# Mutating a nanobody against Bordetella Blc

The target is the outer membrane lipoprotein Blc from Bordetella.

Target sequence: MPRHFVCTLLAALGLAGLAHAAPPPKAVAIDPQRYAGKWYEIARLPTPLQRRCVGDVTVEYTVAPQSALHIDNRCRTKHGDVAAMSGLAVPREQAAGAQYRAEFLQPTPDYWIIGLDSEYRWAVVGSPDRKTLWILSRTPQLPASLLEQARQAARAQGYRLDELRYTPQR

Starting nanobody, numbered sequentially along its chain: QVQLVESGGGLVQPGGSLRLSCAASGFSLNNKLMIWVRQAPGKGPEWIAYIYGDISFIRDDSTKGRFTISRDNAKNTLYLQMTSLKPEDTALYYCARRRRKRRGKLYRGPGTQVTVSS

Computed backbone of the complex, before any changes:
Amino acid sequence: MPRHFVCTLLAALGLAGLAHAAPPPKAVAIDPQRYAGKWYEIARLPTPLQRRCVGDVTVEYTVAPQSALHIDNRCRTKHGDVAAMSGLAVPREQAAGAQYRAEFLQPTPDYWIIGLDSEYRWAVVGSPDRKTLWILSRTPQLPASLLEQARQAARAQGYRLDELRYTPQR
Amino acid sequence: QVQLVESGGGLVQPGGSLRLSCAASGFSLNNKLMIWVRQAPGKGPEWIAYIYGDISFIRDDSTKGRFTISRDNAKNTLYLQMTSLKPEDTALYYCARRRRKRRGKLYRGPGTQVTVSS
Repeated sequence: MPRHFVCTLLAALGLAGLAHAAPPPKAVAIDPQRYAGKWYEIARLPTPLQRRCVGDVTVEYTVAPQSALHIDNRCRTKHGDVAAMSGLAVPREQAAGAQYRAEFLQPTPDYWIIGLDSEYRWAVVGSPDRKTLWILSRTPQLPASLLEQARQAARAQGYRLDELRYTPQR
Repeated sequence: QVQLVESGGGLVQPGGSLRLSCAASGFSLNNKLMIWVRQAPGKGPEWIAYIYGDISFIRDDSTKGRFTISRDNAKNTLYLQMTSLKPEDTALYYCARRRRKRRGKLYRGPGTQVTVSS
């Protein structure tokens, strides 16, 4: 039987006031054909998945059957060669917006598109637990005003950007 | 015990064809993400194809249209059909599957050597 904590007293500084669960982020709707193609990583929250990557991080999406996306991740390593990792983004049935389960050979977080520019110039991808986040751009450098829009989209969804790291491109 | 055993490599002239096999035991190939990887001497591994359910993907445009990945569930065997082979295709080829509990680790076979030389 699950035990439930009930938040009932505002006067207490105990767990009731601190036990407020944040709602999950909201994935946005996308047009997969417009979303497909190459994106440059502009920034990310630190992740062990990219420990080998020193820069030039890109992802290419290709539309696959049943509304899935092929994912081709690439980066430059400290040895100067290109590391590549491919997988699938499999849409969650009946999900609101672009919620994907990531299918790679190594465990990866779920992949939700939580922000998207109206002209598809930038996208924000994050895990539902808010521990991972990527800011993606169609160009290797994102103009400052567009970058601020992407950052604000992430903050509006409850992601903390204190540890955001900017990815060297070119 | 999970085991993968590759076969079908060998020496072939440019323009030739080979079909690589990956016999699986200890698990069913059905509903597993399976990949083909190649590794040339002195280079890092290169993921070239994968299959998951009814979805397949050939990673490199230079191999797309020349390579086909497929699965025979009755024989529990994964295939890589290669045609129009080039010297650049020379590598050790192996199949792989993700380990359930270990990040970054793969079940893989010993591989089968493909050498494309005139």

All structures and outcomes here are computed predictions, not laboratory measurements.

## F57K and G104N

Q: Would F57K with G104N be considered an affinity-maturing change?

A: No, predicted affinity erodes sharply. In the starting binder, Phe57 in CDR2 rests against target His70, while Gly104 in CDR3 makes no stable contact. The mutant cannot be placed reliably, so contacts cannot explain the loss. The starting design remains the parent sequence.

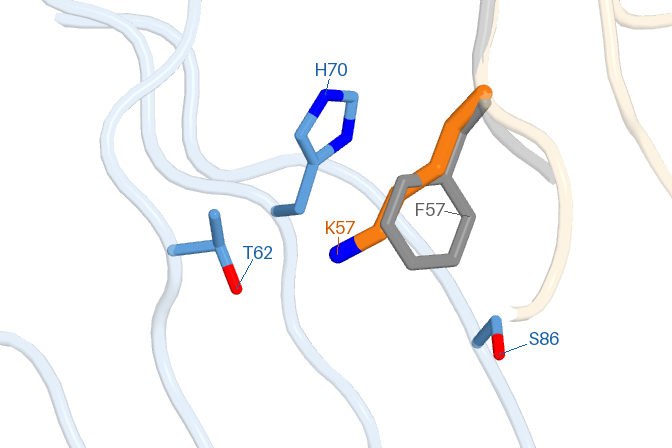
F57K overlaid on the parent pose near target Thr62, His70 and Ser86, with the old side chain gray, the new one orange and target residues blue. Only one of the repeated predictions is pictured each time, with dashes for its possible hydrogen bonds; the description keeps to bonds found in a majority of the models.

## D54N and F57K

Q: Verdict on D54N with F57K?

A: Strongly beneficial to predicted binding. In CDR2, Lys57 keeps the contact with target His70 and adds a salt bridge to Asp72. Binder Asn54 grazes target Gln66, where aspartate had no steady partner, and binder Arg59 no longer sits near the like-charged target Arg74. Better charge matching probably helps, although neither mutation is tested alone. This mutant becomes the parent sequence.

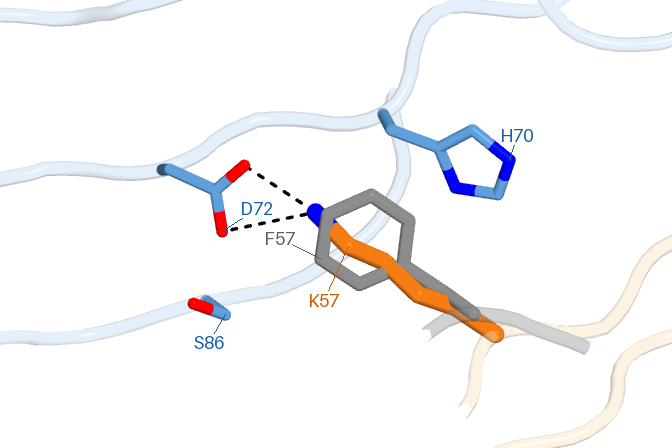
F57K beside target His70, Asp72 and Ser86.

## K57A and R102V

Q: Is the K57A, R102V mutant a better binder than the parent sequence?

A: No, it is predicted to be much poorer. Binder Ala57 is short and uncharged, and loses both target His70 and Asp72. In CDR3, Val102 gives up arginine's faint contact with target Pro107. The missing salt bridge is a plausible contributor, and neither mutation is kept.

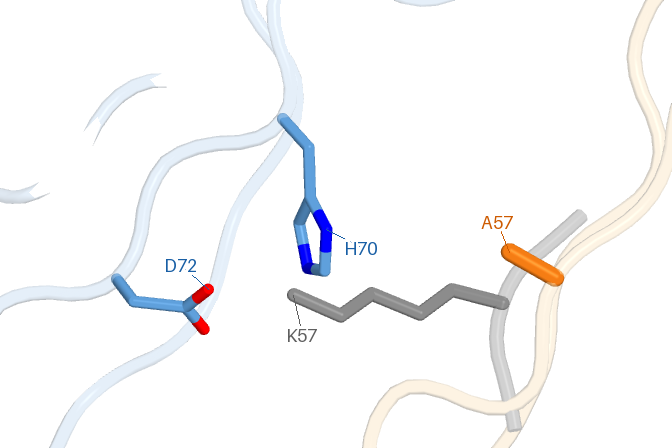
K57A beside target His70 and Asp72.

## Y52S and L106I

Q: Would Y52S with L106I mature affinity?

A: No, modelled affinity falls steeply, and the parent sequence stays. Its Tyr52 in CDR2 lies against target Leu88, Val90 and Glu103 and hydrogen-bonds to target Arg101, while its Leu106 in CDR3 meets target Leu105. Serine may be too small to replace the ring, but the mutant has no dependable pose to confirm this.

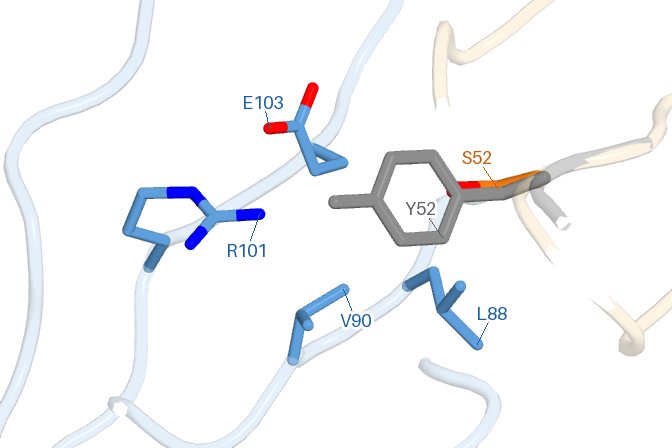
Y52S overlaid on the parent pose near target Leu88, Val90, Arg101 and Glu103.

## S28T and L33F

Q: Verdict on S28T with L33F?

A: Beneficial, by prediction. In CDR1, Phe33 retains leucine's contacts with target Glu103 and Phe104 and also reaches Leu88. Binder Tyr50 gains target Leu88 too, while binder Tyr52 loses Glu103. Binder position 28 has no steady contact before or after. The larger ring may fill this largely hydrophobic patch better, though the gain belongs to the pair. Both mutations join the parent sequence.

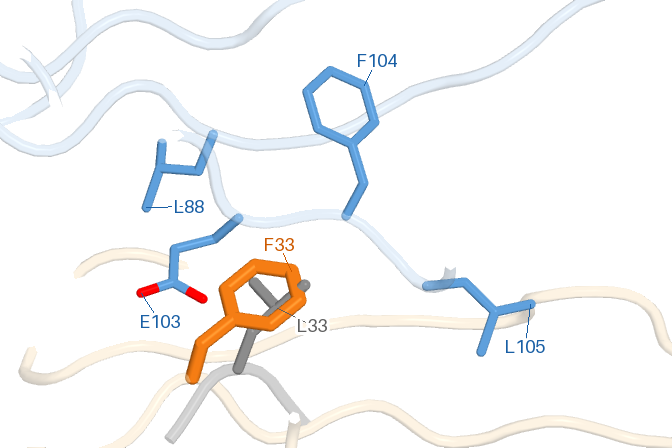
L33F beside target Leu88, Glu103, Phe104 and Leu105.

## K101R, R102Q and G104N

Q: Could you check whether the K101R, R102Q, G104N mutant binds better than the parent sequence?

A: Yes, it is the better binder in the predictions. Within CDR3, position 101 stays unengaged, and the light touch on target Pro107 passes from Arg102 to Asn104. Binder Arg98 trades its salt bridge with target Glu103 for contact with Pro107 and a hydrogen bond to the Leu105 backbone. Framework Val37 also meets target Leu105, so the benefit may be indirect. All three mutations are carried forward. F57K and G104N, which fared badly as a pair, now coexist, suggesting that context matters.

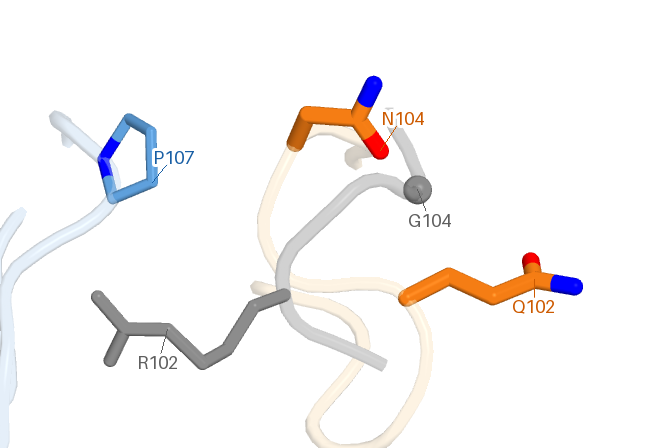
R102Q and G104N near target Pro107, with the old binder overlaid on the new pose.

## Y50F and N104D

Q: Would Y50F with N104D count as affinity maturation?

A: No, computed affinity drops heavily, and both are dropped. In CDR2, Phe50 still covers target His70, Gly87 and Leu88 and adds Ser86, but lacks tyrosine's hydrogen bonds to His70 and the Gly87 backbone. Binder Asp104 skims target Pro107 as asparagine did. Leaving polar groups unpaired beneath a ring may be costly, as may the new negative charge.

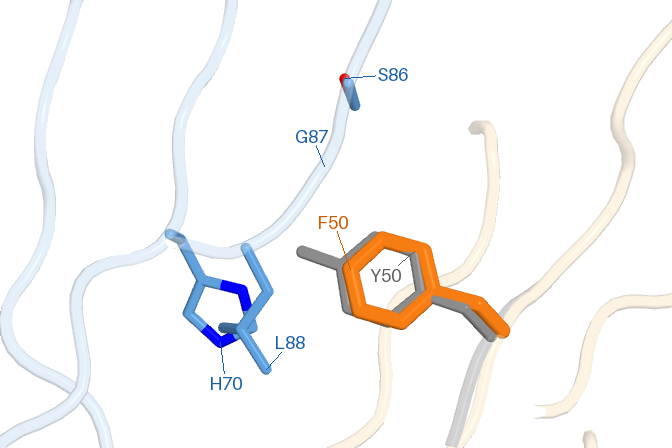
Y50F beside target His70, Ser86, Gly87 and Leu88.

## F33H and L106I

Q: Verdict on F33H with L106I?

A: Highly detrimental in the model, so the parent sequence stands. Binder His33 brings a more polar ring to the position facing target Leu88, Glu103 and Phe104, and Ile106 changes the branching beside target Leu105. No trustworthy pose emerges, leaving the cause unresolved.

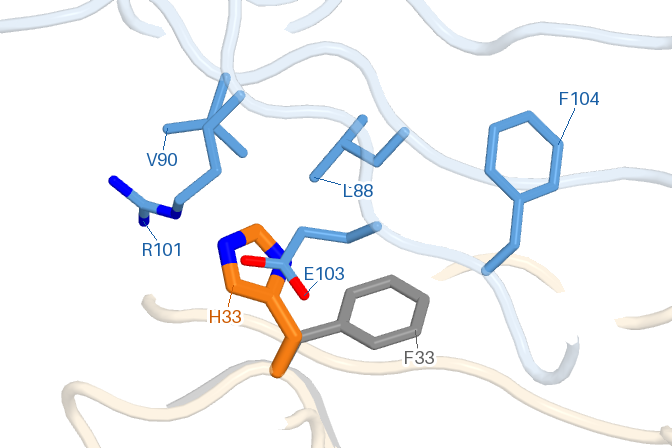
F33H overlaid on the parent pose near target Leu88, Val90, Arg101, Glu103 and Phe104.

## Y50V, Y52F and R103Q

Q: Is the Y50V, Y52F, R103Q version a better binder than the parent sequence?

A: No, it is expected to be far poorer and is discarded. Binder Val50 only brushes target His70 and Ser86. Binder Phe52 keeps target Leu88 and Val90 but cannot hydrogen-bond to Arg101. In CDR3, Gln103 exchanges a salt bridge with target Asp110 for a faint touch on Pro107, and binder Lys57 loses its bridge too. These polar losses probably add up.

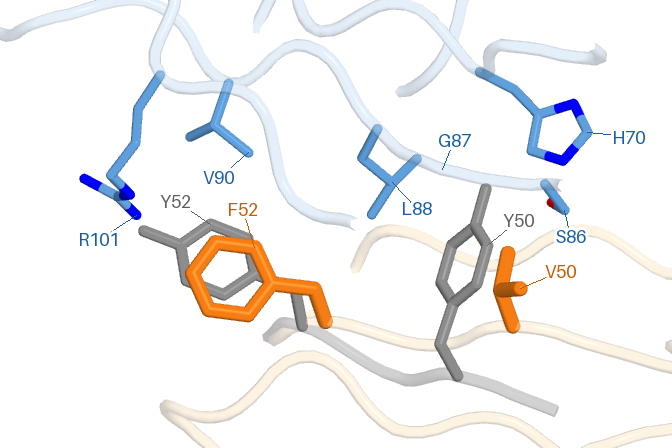
Y50V and Y52F beside target His70, Ser86, Gly87, Leu88, Val90 and Arg101.

## N54V and I55N

Q: Would N54V with I55N be an affinity-maturing change?

A: No, it erodes predicted affinity and is not kept. In CDR2, Val54 sits more firmly against target Gln66. Binder Asn55 keeps target Pro65 and Leu88 and hydrogen-bonds to the Pro65 backbone, but loses Ala64. Binder Phe33 and Val37 lose target Leu88 and Leu105, respectively. New hydrogen bonding apparently does not repay the lost hydrophobic contact.

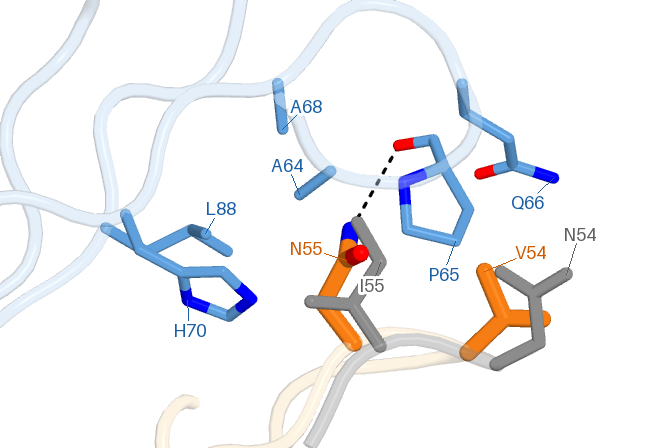
I55N and N54V near target Ala64, Pro65, Gln66 and Leu88.

## F33N, Y50N and R103N

Q: Verdict on F33N, Y50N and R103N together?

A: Detrimental to modelled binding, so none is retained. The pose shifts. Binder Asn33 hydrogen-bonds to target Glu103 but loses Phe104, binder Asn50 keeps only the hydrogen bond to target His70, and binder Asn103 loses target Asp110. The smaller amides probably cover this surface less well, but their separate effects are unknown.

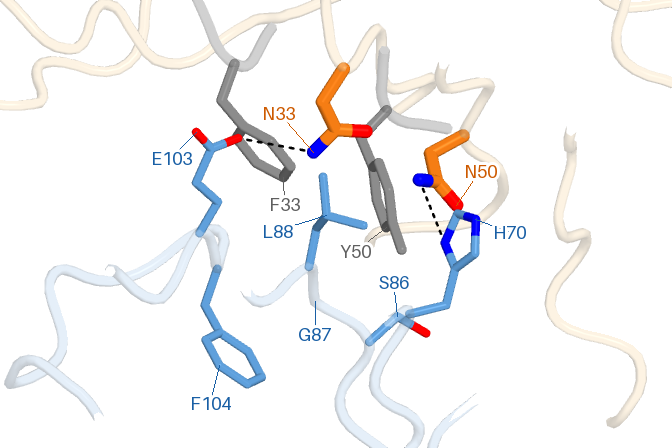
Y50N and F33N near target His70, Gly87, Leu88, Glu103 and Phe104.

## F33L, N54D and Q102S

Q: Does the F33L, N54D, Q102S mutant bind better than the parent sequence?

A: No, its predicted binding is much weaker, and it is set aside. Binder Leu33 no longer reaches target Leu88, and binder Asp54 loses light contacts with target Pro65 and Gln66. Binder position 102 stays unengaged. Two mutations restore starting residues, so the loss may reflect undoing earlier gains.

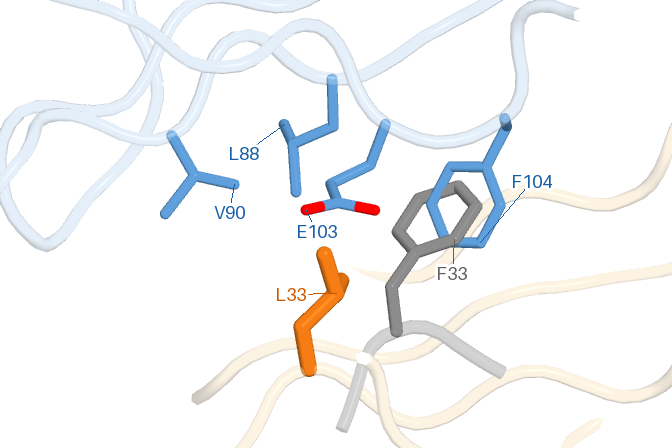
F33L beside target Leu88, Val90, Glu103 and Phe104.

## Y52H and N54F

Q: Would Y52H with N54F mature affinity?

A: No, expected affinity erodes severely, and the parent sequence is unchanged. Binder His52 offers a smaller, more polar ring where tyrosine met target Leu88, Val90 and Arg101. Binder Phe54 adds bulk where asparagine grazed target Pro65 and Gln66. Either could hurt, but the pose is too uncertain to tell.

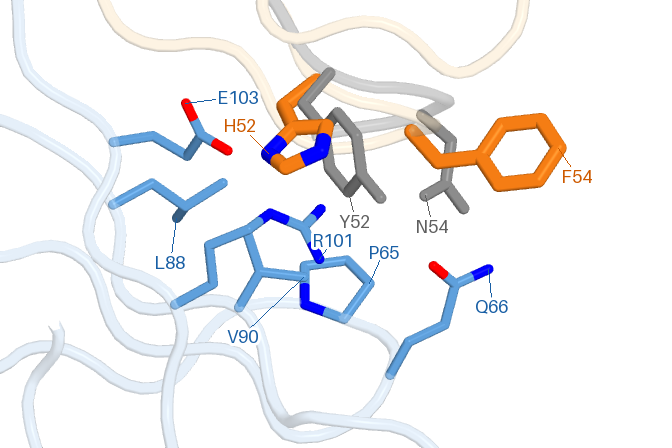
Y52H and N54F overlaid on the parent pose near target Pro65, Gln66, Leu88, Val90 and Arg101.

## F33L, K57R and R99K

Q: Verdict on F33L, K57R and R99K?

A: Strongly detrimental, as computed, and none is adopted. Binder Arg57 stays positive but leaves target His70 and Asp72 to hydrogen-bond with Ser86, suggesting that shape matters alongside charge. Binder Leu33 keeps target Leu88 and Phe104 but loses Glu103. Position 99 in CDR3 has no stable partner either way.

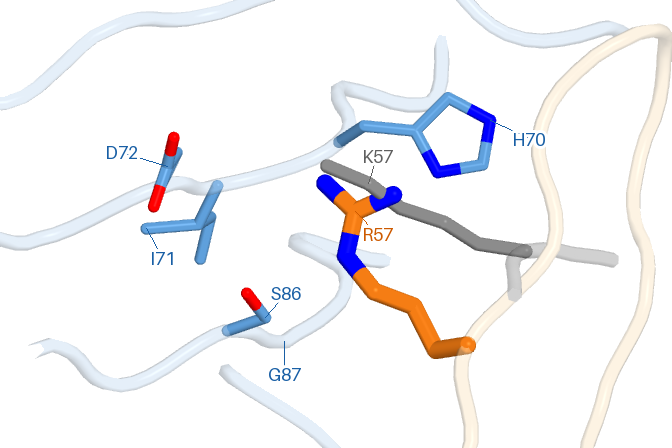
K57R beside target His70, Asp72 and Ser86.

## Y50N and R100Y

Q: Is the Y50N, R100Y mutant a better binder than the parent sequence?

A: No, they are predicted to be on par, so the parent sequence stays. In a shifted pose, binder Asn50 replaces tyrosine's contacts with a hydrogen bond to target Ser86, and binder Lys57 loses its salt bridge. Position 100 in CDR3 remains unengaged. New contacts from binder Phe33, Trp47 and Tyr52 to target Gly87, Ala84 and Glu103, respectively, may compensate.

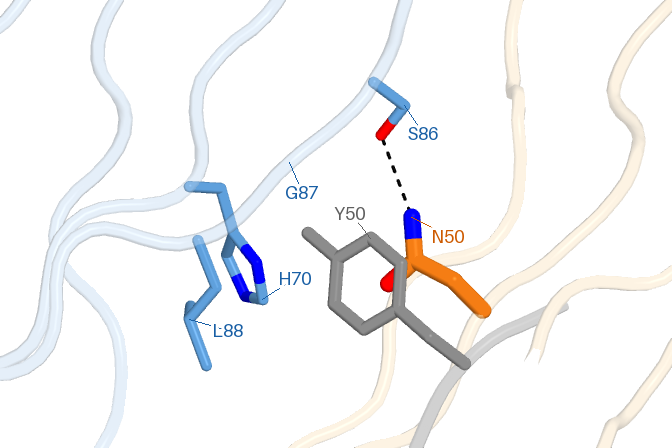
Y50N beside target His70, Ser86, Gly87 and Leu88.

## The resulting design

The best design carries S28T, L33F, D54N, F57K, K101R, R102Q and G104N. It is predicted to bind far better than the start, with a confidently modelled interface.

Final sequence: QVQLVESGGGLVQPGGSLRLSCAASGFTLNNKFMIWVRQAPGKGPEWIAYIYGNISKIRDDSTKGRFTISRDNAKNTLYLQMTSLKPEDTALYYCARRRRRQRNKLYRGPGTQVTVSS

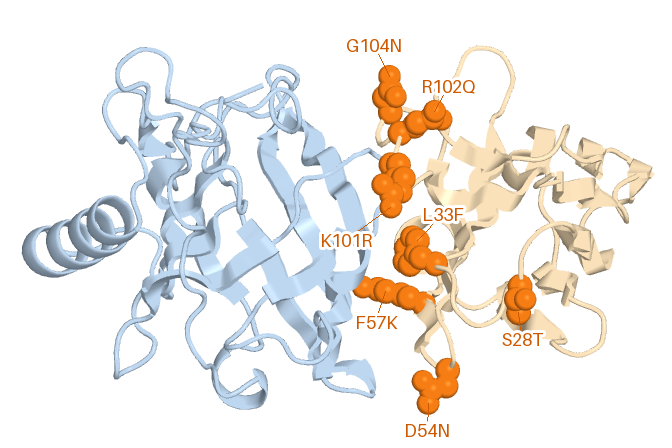
The whole final complex, with the target pale blue, the binder pale orange and side chains that differ from the start as orange spheres.

## What Blc wants from a binder

The predictions favor aromatic binder residues around target Leu88: Phe33, plus Tyr50 and Tyr52, which also hydrogen-bond to target His70 and Arg101, respectively. Aliphatic side chains complete the surface, with binder Ile35, Val37 and Leu106 around target Leu105, and binder Ile55 against target Ala64 and Pro65. The favored design pairs binder Lys57 with target Asp72 and binder Arg103 with target Asp110, while binder Arg98 holds the target's Leu105 backbone.

The predictions disfavor mutants with smaller or more polar residues at binder positions 33, 52 and 55, alanine or arginine at 57, isoleucine at 106, or a replacement for Asn54. Position 50 appears to need a hydrogen-bonding side chain: phenylalanine and valine mutants fare badly, whereas asparagine can be tolerated in a shifted pose, even without the Lys57 salt bridge. Every mutant combines mutations, so these single-position preferences remain inferences.